Engineer: An arginine stands beside a patch of nonpolar side chains on the helices of our target, an ECF-subfamily RNA polymerase sigma-70 factor from Hyphomicrobiales. The binder is a 63-residue minibinder.

Target sequence: MFGWRWQREKQVARLSPDLHGYASALIGDADLSFDLAQETLTKLLVTPHAPREFDDLKPYSFRMLRNLYIDYLRKQKIRMEYSTEQERVLSEIHTRSFDASDQLAVREAFKMLKESHREILFLIDVMGMKYLEVAEVMDIPKGTVMSRISRARAEMMKHLQDDPLDMGEQSRIDDAK

Starting binder: QKEINFSKFAEKVLSGIKDEEIKKEFKEYYKGLLNAKNEEEYDKYLSKIIRILLSMLFGIEEQ

A model of the two together, with the target as the first chain:
Amino acid sequence: MFGWRWQREKQVARLSPDLHGYASALIGDADLSFDLAQETLTKLLVTPHAPREFDDLKPYSFRMLRNLYIDYLRKQKIRMEYSTEQERVLSEIHTRSFDASDQLAVREAFKMLKESHREILFLIDVMGMKYLEVAEVMDIPKGTVMSRISRARAEMMKHLQDDPLDMGEQSRIDDAK
Amino acid sequence: QKEINFSKFAEKVLSGIKDEEIKKEFKEYYKGLLNAKNEEEYDKYLSKIIRILLSMLFGIEEQ
Repeated sequence: MFGWRWQREKQVARLSPDLHGYASALIGDADLSFDLAQETLTKLLVTPHAPREFDDLKPYSFRMLRNLYIDYLRKQKIRMEYSTEQERVLSEIHTRSFDASDQLAVREAFKMLKESHREILFLIDVMGMKYLEVAEVMDIPKGTVMSRISRARAEMMKHLQDDPLDMGEQSRIDDAK
Repeated sequence: QKEINFSKFAEKVLSGIKDEEIKKEFKEYYKGLLNAKNEEEYDKYLSKIIRILLSMLFGIEEQ
């Protein structure tokens, strides 16, 4: 009987691209992103109490990855306290070869976002997670999820546009009546 | 003669989209964004555009 273990192995294989994508969005360093995503996938294989349904397992796994990253940052911060420079995670987004020729602007705009914006954009706009699930993964109020995703989308679009800043209060796009 | 910033952005994105159906969707959402009457309508089309761009960036199929 292959029970939960065989099902879990299939689920982990299915999660792998999504978890690596989330790690890339959350973590700027490509090596760390890969390592923590792999660690999360490995832990899921030996965690029989994790949710059995894929729709519950995915947010559970994202929270696990997020917690591993927070733990890494805490340890890294202790190590950096005797250094004169606090490390900023310089964004090195690990992207798939979605179009080698033309998507530099999208990649650069995403990399310019702060971590909280990159994370929430990925969870909502890439993964299609429900606001309540995102609130649990990110450990923030549901109301904060709603305001943050709105800001994150606006910031992303702002970075995608050629220097339109300070052209006045008017946008070419009427967003008020 | 200068081009509108938004036009250059849209052309660059469209040149990178290989799938004709996704290209058609992007054009539709871009027009919706430009013609949005209020903040709610703007946010609707903005979210659809952002989803296309990020799905391409991460290579992840939407559910």

Analyst: That arginine is target R153, and the patch includes F110, L121, F122 and V126. The binder's third helix lies across this site, while its first helix reaches target M157, L160 and Q161. Every structure and binding outcome here is a computational prediction, not a measurement.

Engineer: Each trial changes the best design so far. In the binder's third helix, is L54->I a good or bad idea for binding?

Analyst: A bad idea; predicted binding drops. Leucine rests against target F110, L121, V126 and M156. Isoleucine keeps F110 and V126 but loses the others, and the binder shifts. Branching nearer the backbone probably fits this pocket less well.

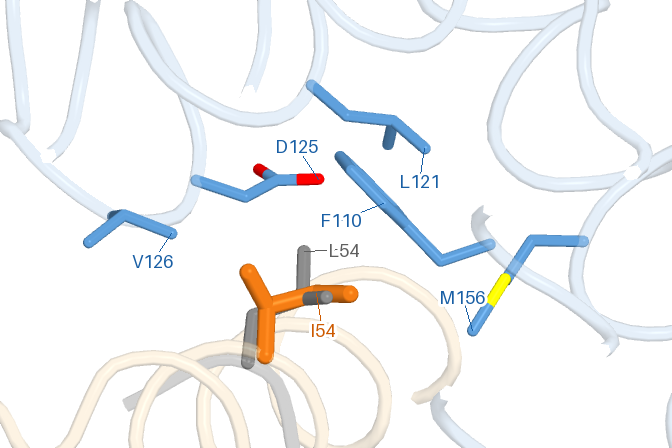
L54->I beside target F110, L121, V126 and M156, with the old side chain gray, the new one orange and target residues blue. Each close-up shows one of several predicted models, with close polar atoms joined by dashes; the discussion ignores those that don't recur across predictions.

Engineer: Is F9->H, in the first helix, together with L54->R deleterious to binding?

Analyst: Yes, severely so in the prediction, which no longer places the binder reliably. Binder F9 lay against target M157 and L160. Both substitutions bring polar groups to greasy surfaces, a likely cost, but their effects cannot be separated.

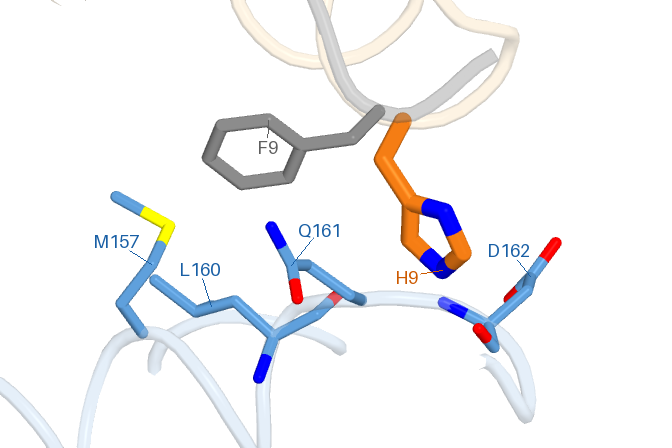
F9->H near target M157, L160 and Q161, with the variant laid onto the earlier design's pose.

Engineer: Should F58->Q, late in the third helix, be considered a downgrade?

Analyst: Yes, a large predicted downgrade, with no dependable binding arrangement. The ring covered target G21, A25, F110, F122 and V126. That nonpolar surface probably offers an amide little in return for shedding its water.

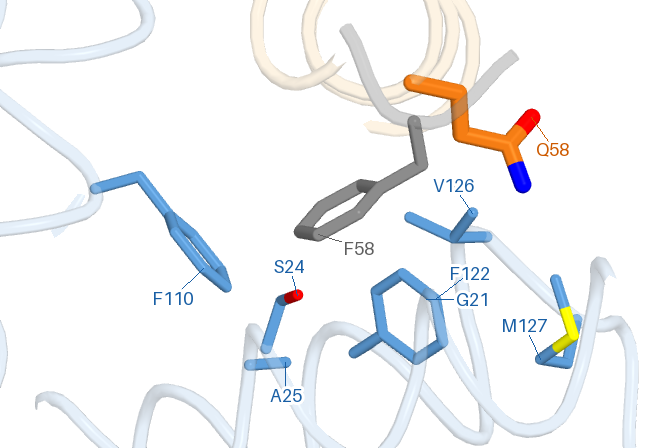
F58->Q among target G21, A25, F110, F122 and V126.

Engineer: Does I4->Y, early in the first helix, strengthen or weaken the complex?

Analyst: Neither, in the model. Isoleucine touched target R172; tyrosine finds no lasting partner as the binder shifts. That contact seems dispensable, and I4 stays.

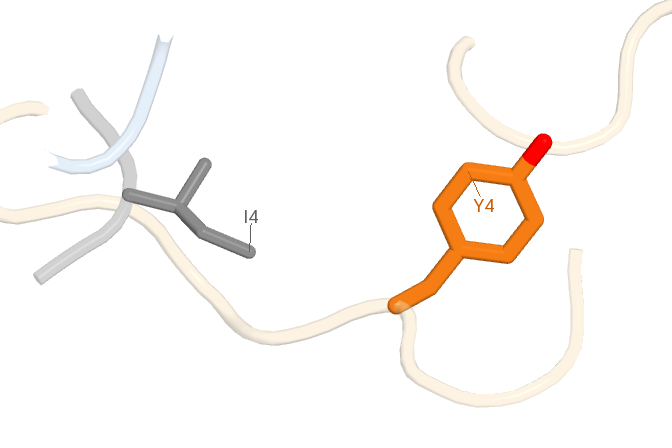
I4->Y with the old binder laid onto the new pose and no target residue close enough to draw.

Engineer: How does M56->L, in the third helix, fare against the target?

Analyst: It is predicted to fare better, and is carried forward. Methionine leaned on target Q103, which leucine only grazes after the binder shifts. The contacts do not explain the gain.

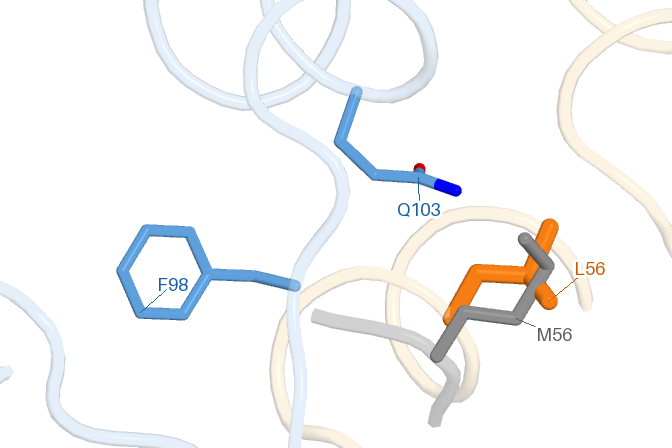
M56->L near target F98 and Q103.

Engineer: S47->G, in the same helix: good idea or bad?

Analyst: Bad; computed binding falls. Serine sat against target R153, whereas glycine just brushes R153 and D125. Removing the side chain thins the contact, and glycine's flexibility may also loosen the helix.

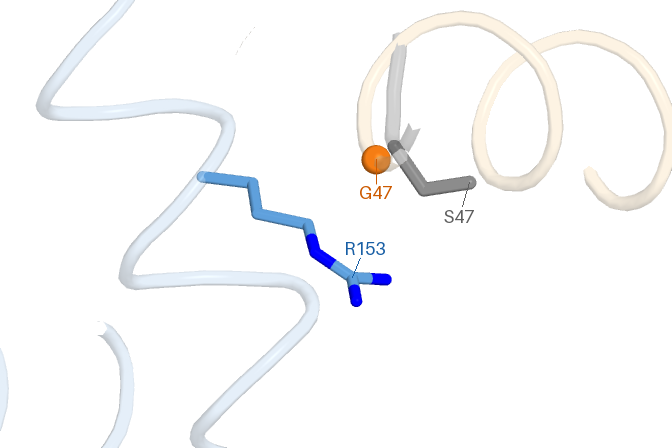
S47->G beside target R153.

Engineer: Is the combination of Y30->A, D43->E, R51->K and F58->L deleterious?

Analyst: No, it is predicted to be advantageous, and all four are kept. In the third helix, binder D43 hardly reached target S150, while the longer glutamate forms a salt bridge with R153. Binder K51 still lies against target D125, giving up arginine's salt bridge but also its like-charge approach to R153. Binder L58 trades the ring's broad coverage for target I93 and F122. Position 30, in the second helix, has no steady contact either way.

The binder also shifts, and its S47 leaves target R153 to hydrogen-bond with D125. A better charge arrangement is a plausible reason for the gain, but no single substitution can take credit.

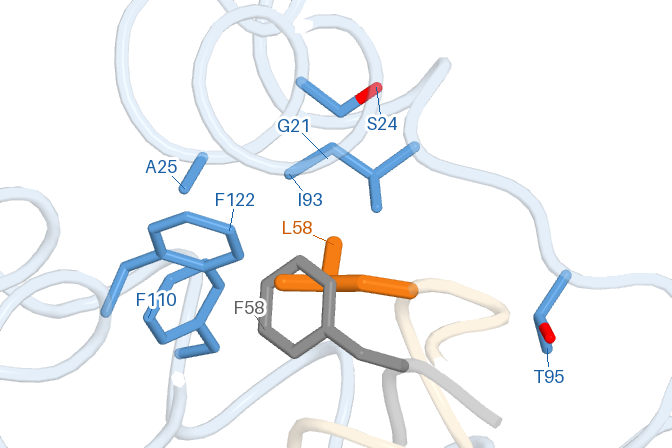
F58->L near target G21, A25, I93, F110 and F122.

Engineer: Is I60->K, in the loop after the third helix, a downgrade?

Analyst: Yes, a steep one by prediction. Isoleucine covered target F122 and V126; lysine meets M127 instead. Farther away, binder E43 loses its salt bridge to target R153. A charge seems poorly suited to this end of the nonpolar patch.

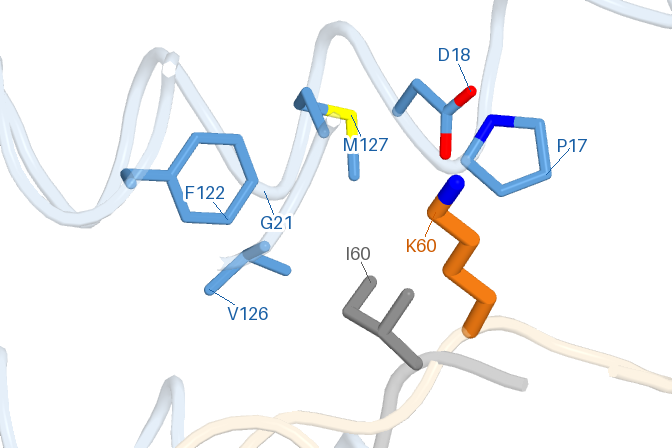
I60->K near target F122, V126 and M127.

Engineer: Do N5->V, E43->K, I50->A and I60->V together strengthen or weaken the complex?

Analyst: They weaken it greatly in the model, leaving the binder's position uncertain. Binder N5 only skimmed target Q161, but E43 paired with R153, which lysine would be expected to repel. Alanine removes most of a side chain that met target L121, D125, R153 and M156, and valine shortens the one over F122 and V126. Any of these could contribute.

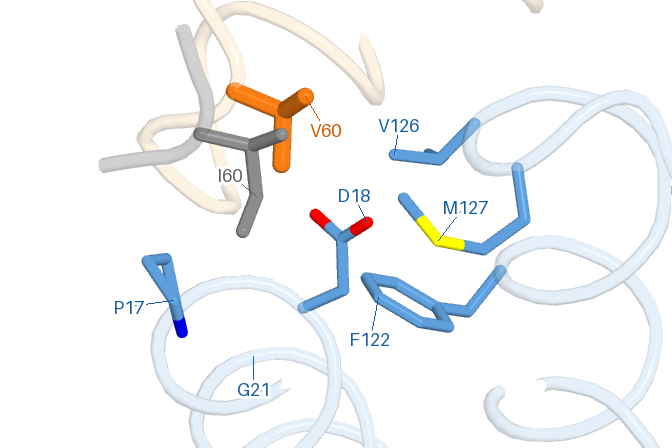
I60->V near target F122, V126 and M127.

Engineer: How does L53->F, midway along the third helix, compare with the best design so far?

Analyst: It fares worse in the prediction. Both side chains contact target V106 and L160, but binder L57 now loses V106, and the backbone hydrogen bonds from binder K2 to target Q161 and binder G16 to target D102 disappear. The bulkier ring may prop the surfaces apart.

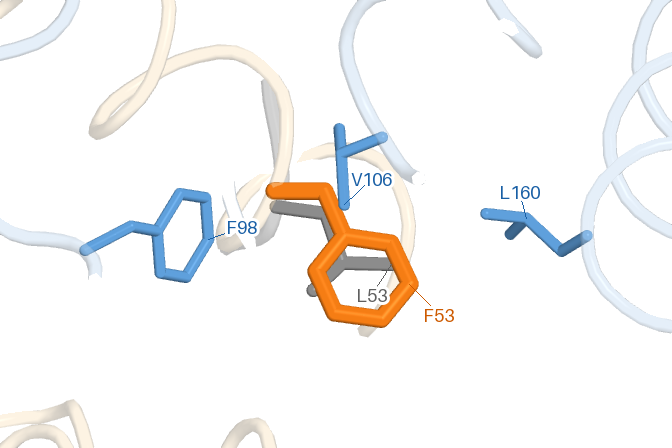
L53->F beside target F98, V106 and L160.

Engineer: And its neighbor, I52->V: good or bad for binding?

Analyst: Neither, really; predicted binding holds steady, and I52 stays. Neither side chain engages the target consistently. The bond between binder G16 and target D102 goes here too, so it probably matters little by itself.

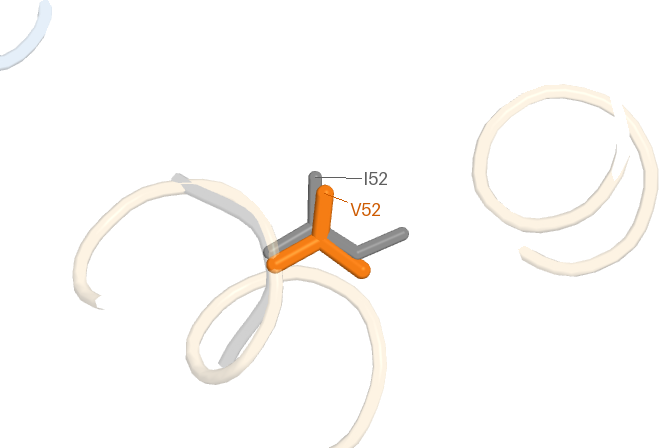
I52->V, with no target residue close enough to draw.

Engineer: Is S7->I with F9->I, both in the first helix, deleterious?

Analyst: No, the pair is predicted to help, and both are carried forward. Position 7 makes no steady target contact before or after. Binder I9 keeps the ring's contact with target L160 and adds Q161. As the binder shifts, its K2, F6 and V13 settle against target M157, L160 and V106, respectively, though backbone hydrogen bonds and the contact of binder I50 with target D125 are lost. The first helix may seat better, but which substitution is responsible is unresolved.

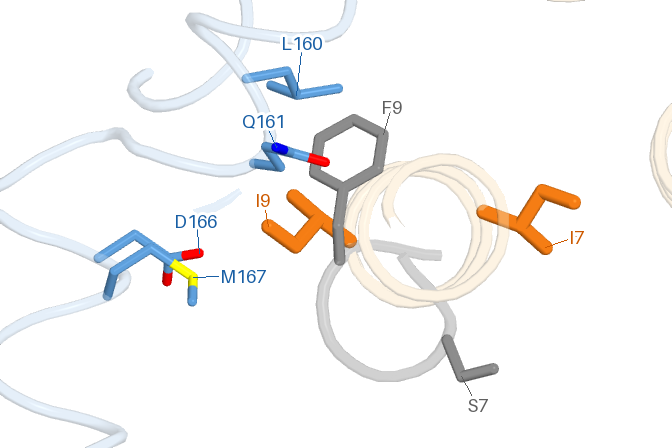
F9->I and S7->I near target L160, Q161, D166 and M167.

Engineer: Should E43->R, L46->N, S47->P and L53->F, all in the third helix, count as a downgrade?

Analyst: Yes, a major predicted downgrade, with no trustworthy placement. Binder E43 hydrogen-bonded to target S150 and paired with R153; arginine reverses its charge. Asparagine makes the contact with target R153 and M157 polar. Proline removes the serine's hydrogen bond to target D125 and may distort the helix. L53->F, facing target V106, already fared worse alone. The blame cannot be divided.

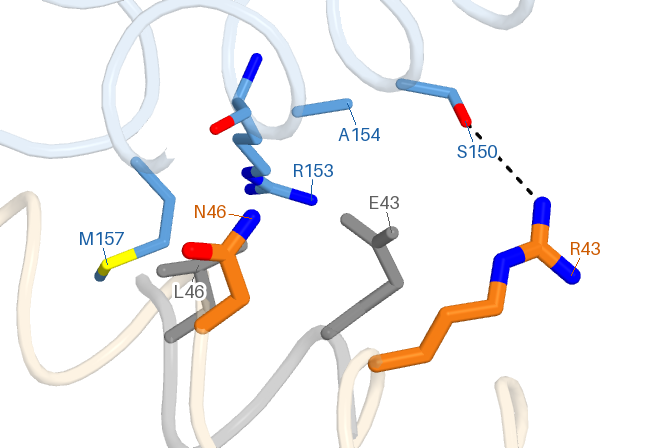
E43->R and L46->N near target S150, R153 and M157.

Engineer: Does K2->P, at the start of the first helix, strengthen or weaken the complex?

Analyst: It is predicted to do neither, so K2 stays. Lysine lies along target M157 and Q161, which proline scarcely reaches. Those contacts seem to add little, and helices often tolerate proline in their first turn.

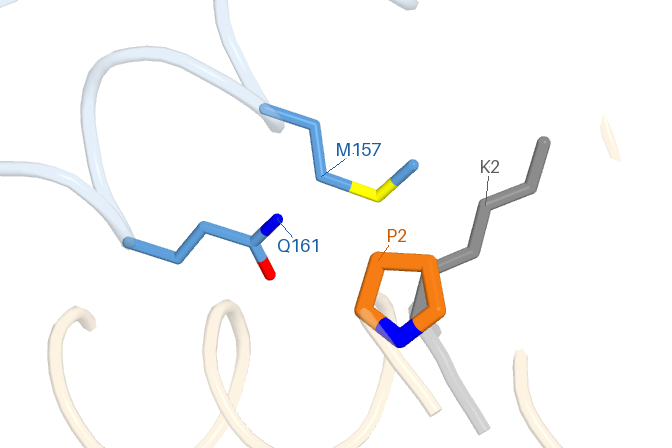
K2->P near target M157 and Q161.

Engineer: How does K12->R, farther along that helix, fare?

Analyst: About equally in the model, and it is not kept. Lysine only grazed target D102; arginine presses against it and forms a salt bridge with D166. Water may compete too well for that peripheral pairing to pay off.

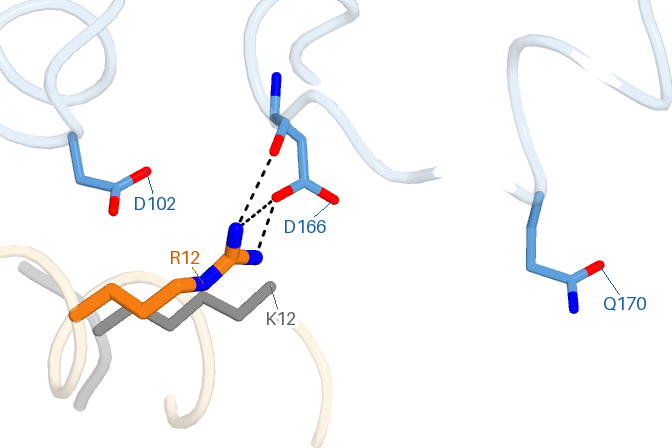
K12->R near target D102, D166 and Q170.

Engineer: K2->M: good idea or bad?

Analyst: Neither; expected binding is about level, so lysine remains. Methionine keeps target M157 and Q161 and adds K158, while binder N5 gains a hydrogen bond to Q161. With proline also neutral, this position looks permissive.

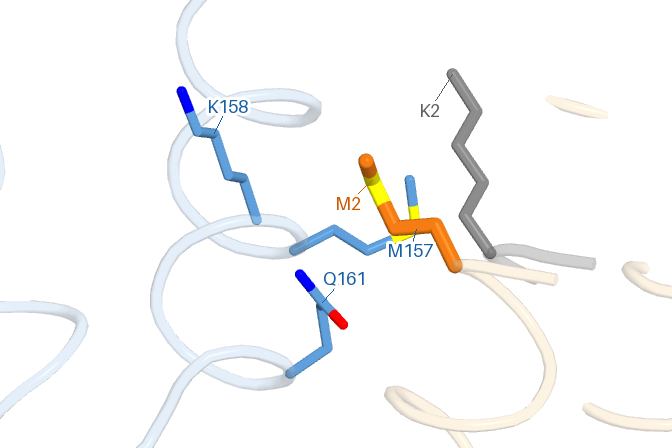
K2->M beside target M157, K158 and Q161.

Engineer: Is the set E3->D, A10->E, E43->M and L58->N deleterious?

Analyst: Yes, strongly so by prediction, and no convincing complex emerges. In the first helix, binder E3 and A10 had only glancing contact with target M157 and L160. Methionine at 43 cannot form the salt bridge to target R153, and asparagine at 58 replaces the nonpolar contact with target F122. Those two are the likelier causes, though neither is isolated.

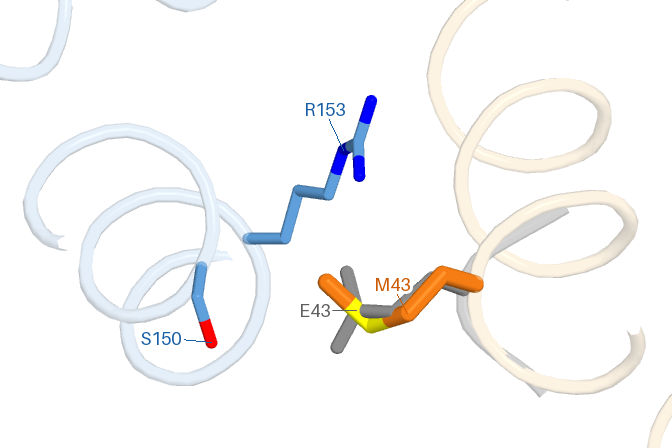
E43->M near target S150 and R153.

Engineer: Is V13->F with L53->M, L54->F and L58->Q a downgrade?

Analyst: Yes, a large predicted downgrade. Binder F13 and M53 keep their predecessors' contacts, including target V106, and both add L160. But binder F54 loses target L121, and Q58 leaves F122 and merely skims V126. The binder shifts, and its I50 loses target M156. Poorer packing on the central patch may outweigh the additions, consistent with the earlier single substitutions at 54 and 58.

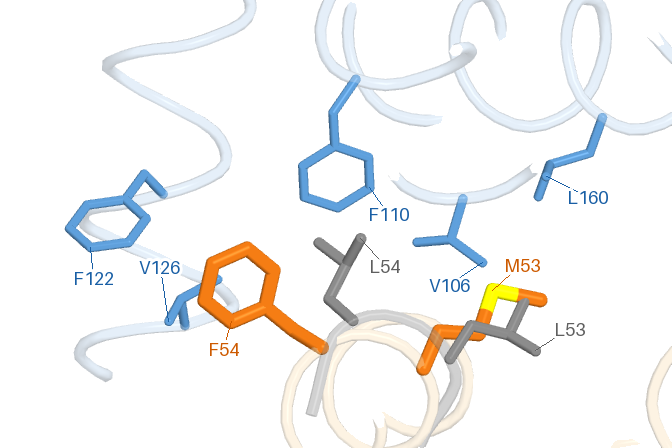
L54->F and L53->M near target V106, F110, V126 and L160, with the old binder laid onto the new pose.

Engineer: Which design comes out best overall?

Analyst: The one carrying S7->I, F9->I, Y30->A, D43->E, R51->K, M56->L and F58->L. It is predicted to bind far better than the start, with a confidently modelled interface.

Final binder: QKEINFIKIAEKVLSGIKDEEIKKEFKEYAKGLLNAKNEEEYEKYLSKIIKILLSLLLGIEEQ

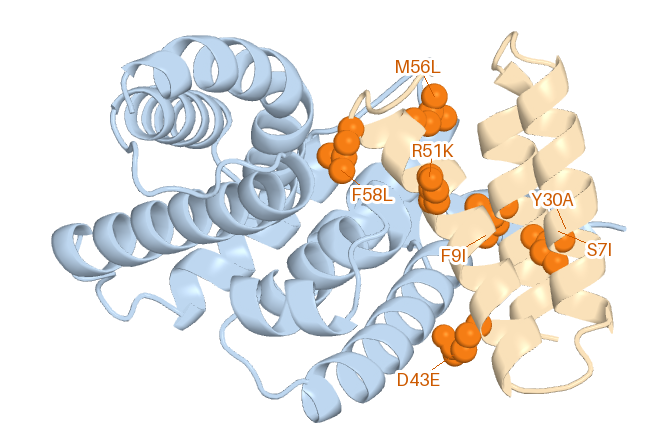
The whole final complex, with the target pale blue, the binder pale orange and side chains that differ from the start as orange spheres.

Engineer: What does this target want from a binder?

Analyst: The predictions favor a nonpolar face on the third helix and its following loop. Binder I50, L54, L57, L58 and I60 cover the surface formed by target V106, F110, L121, F122, V126 and M156. Shape counts: leucine is preferred to isoleucine at 54 and to phenylalanine at 53. Leucine also beats methionine at 56, for unclear reasons.

Beside that face, they favor binder E43 paired with target R153, L46 against target M157, and S47 and K51 at target D125, although the evidence for E43 and K51 comes only from combined substitutions. In the first helix, nonpolar F6, I9 and V13 cover target M157, L160 and V106, while changes at binder positions 2, 4 and 12 make little difference.

The predictions argue against glutamine at 58, lysine at 60 and glycine at 47 and, less certainly, against a positive charge at 43 or 54.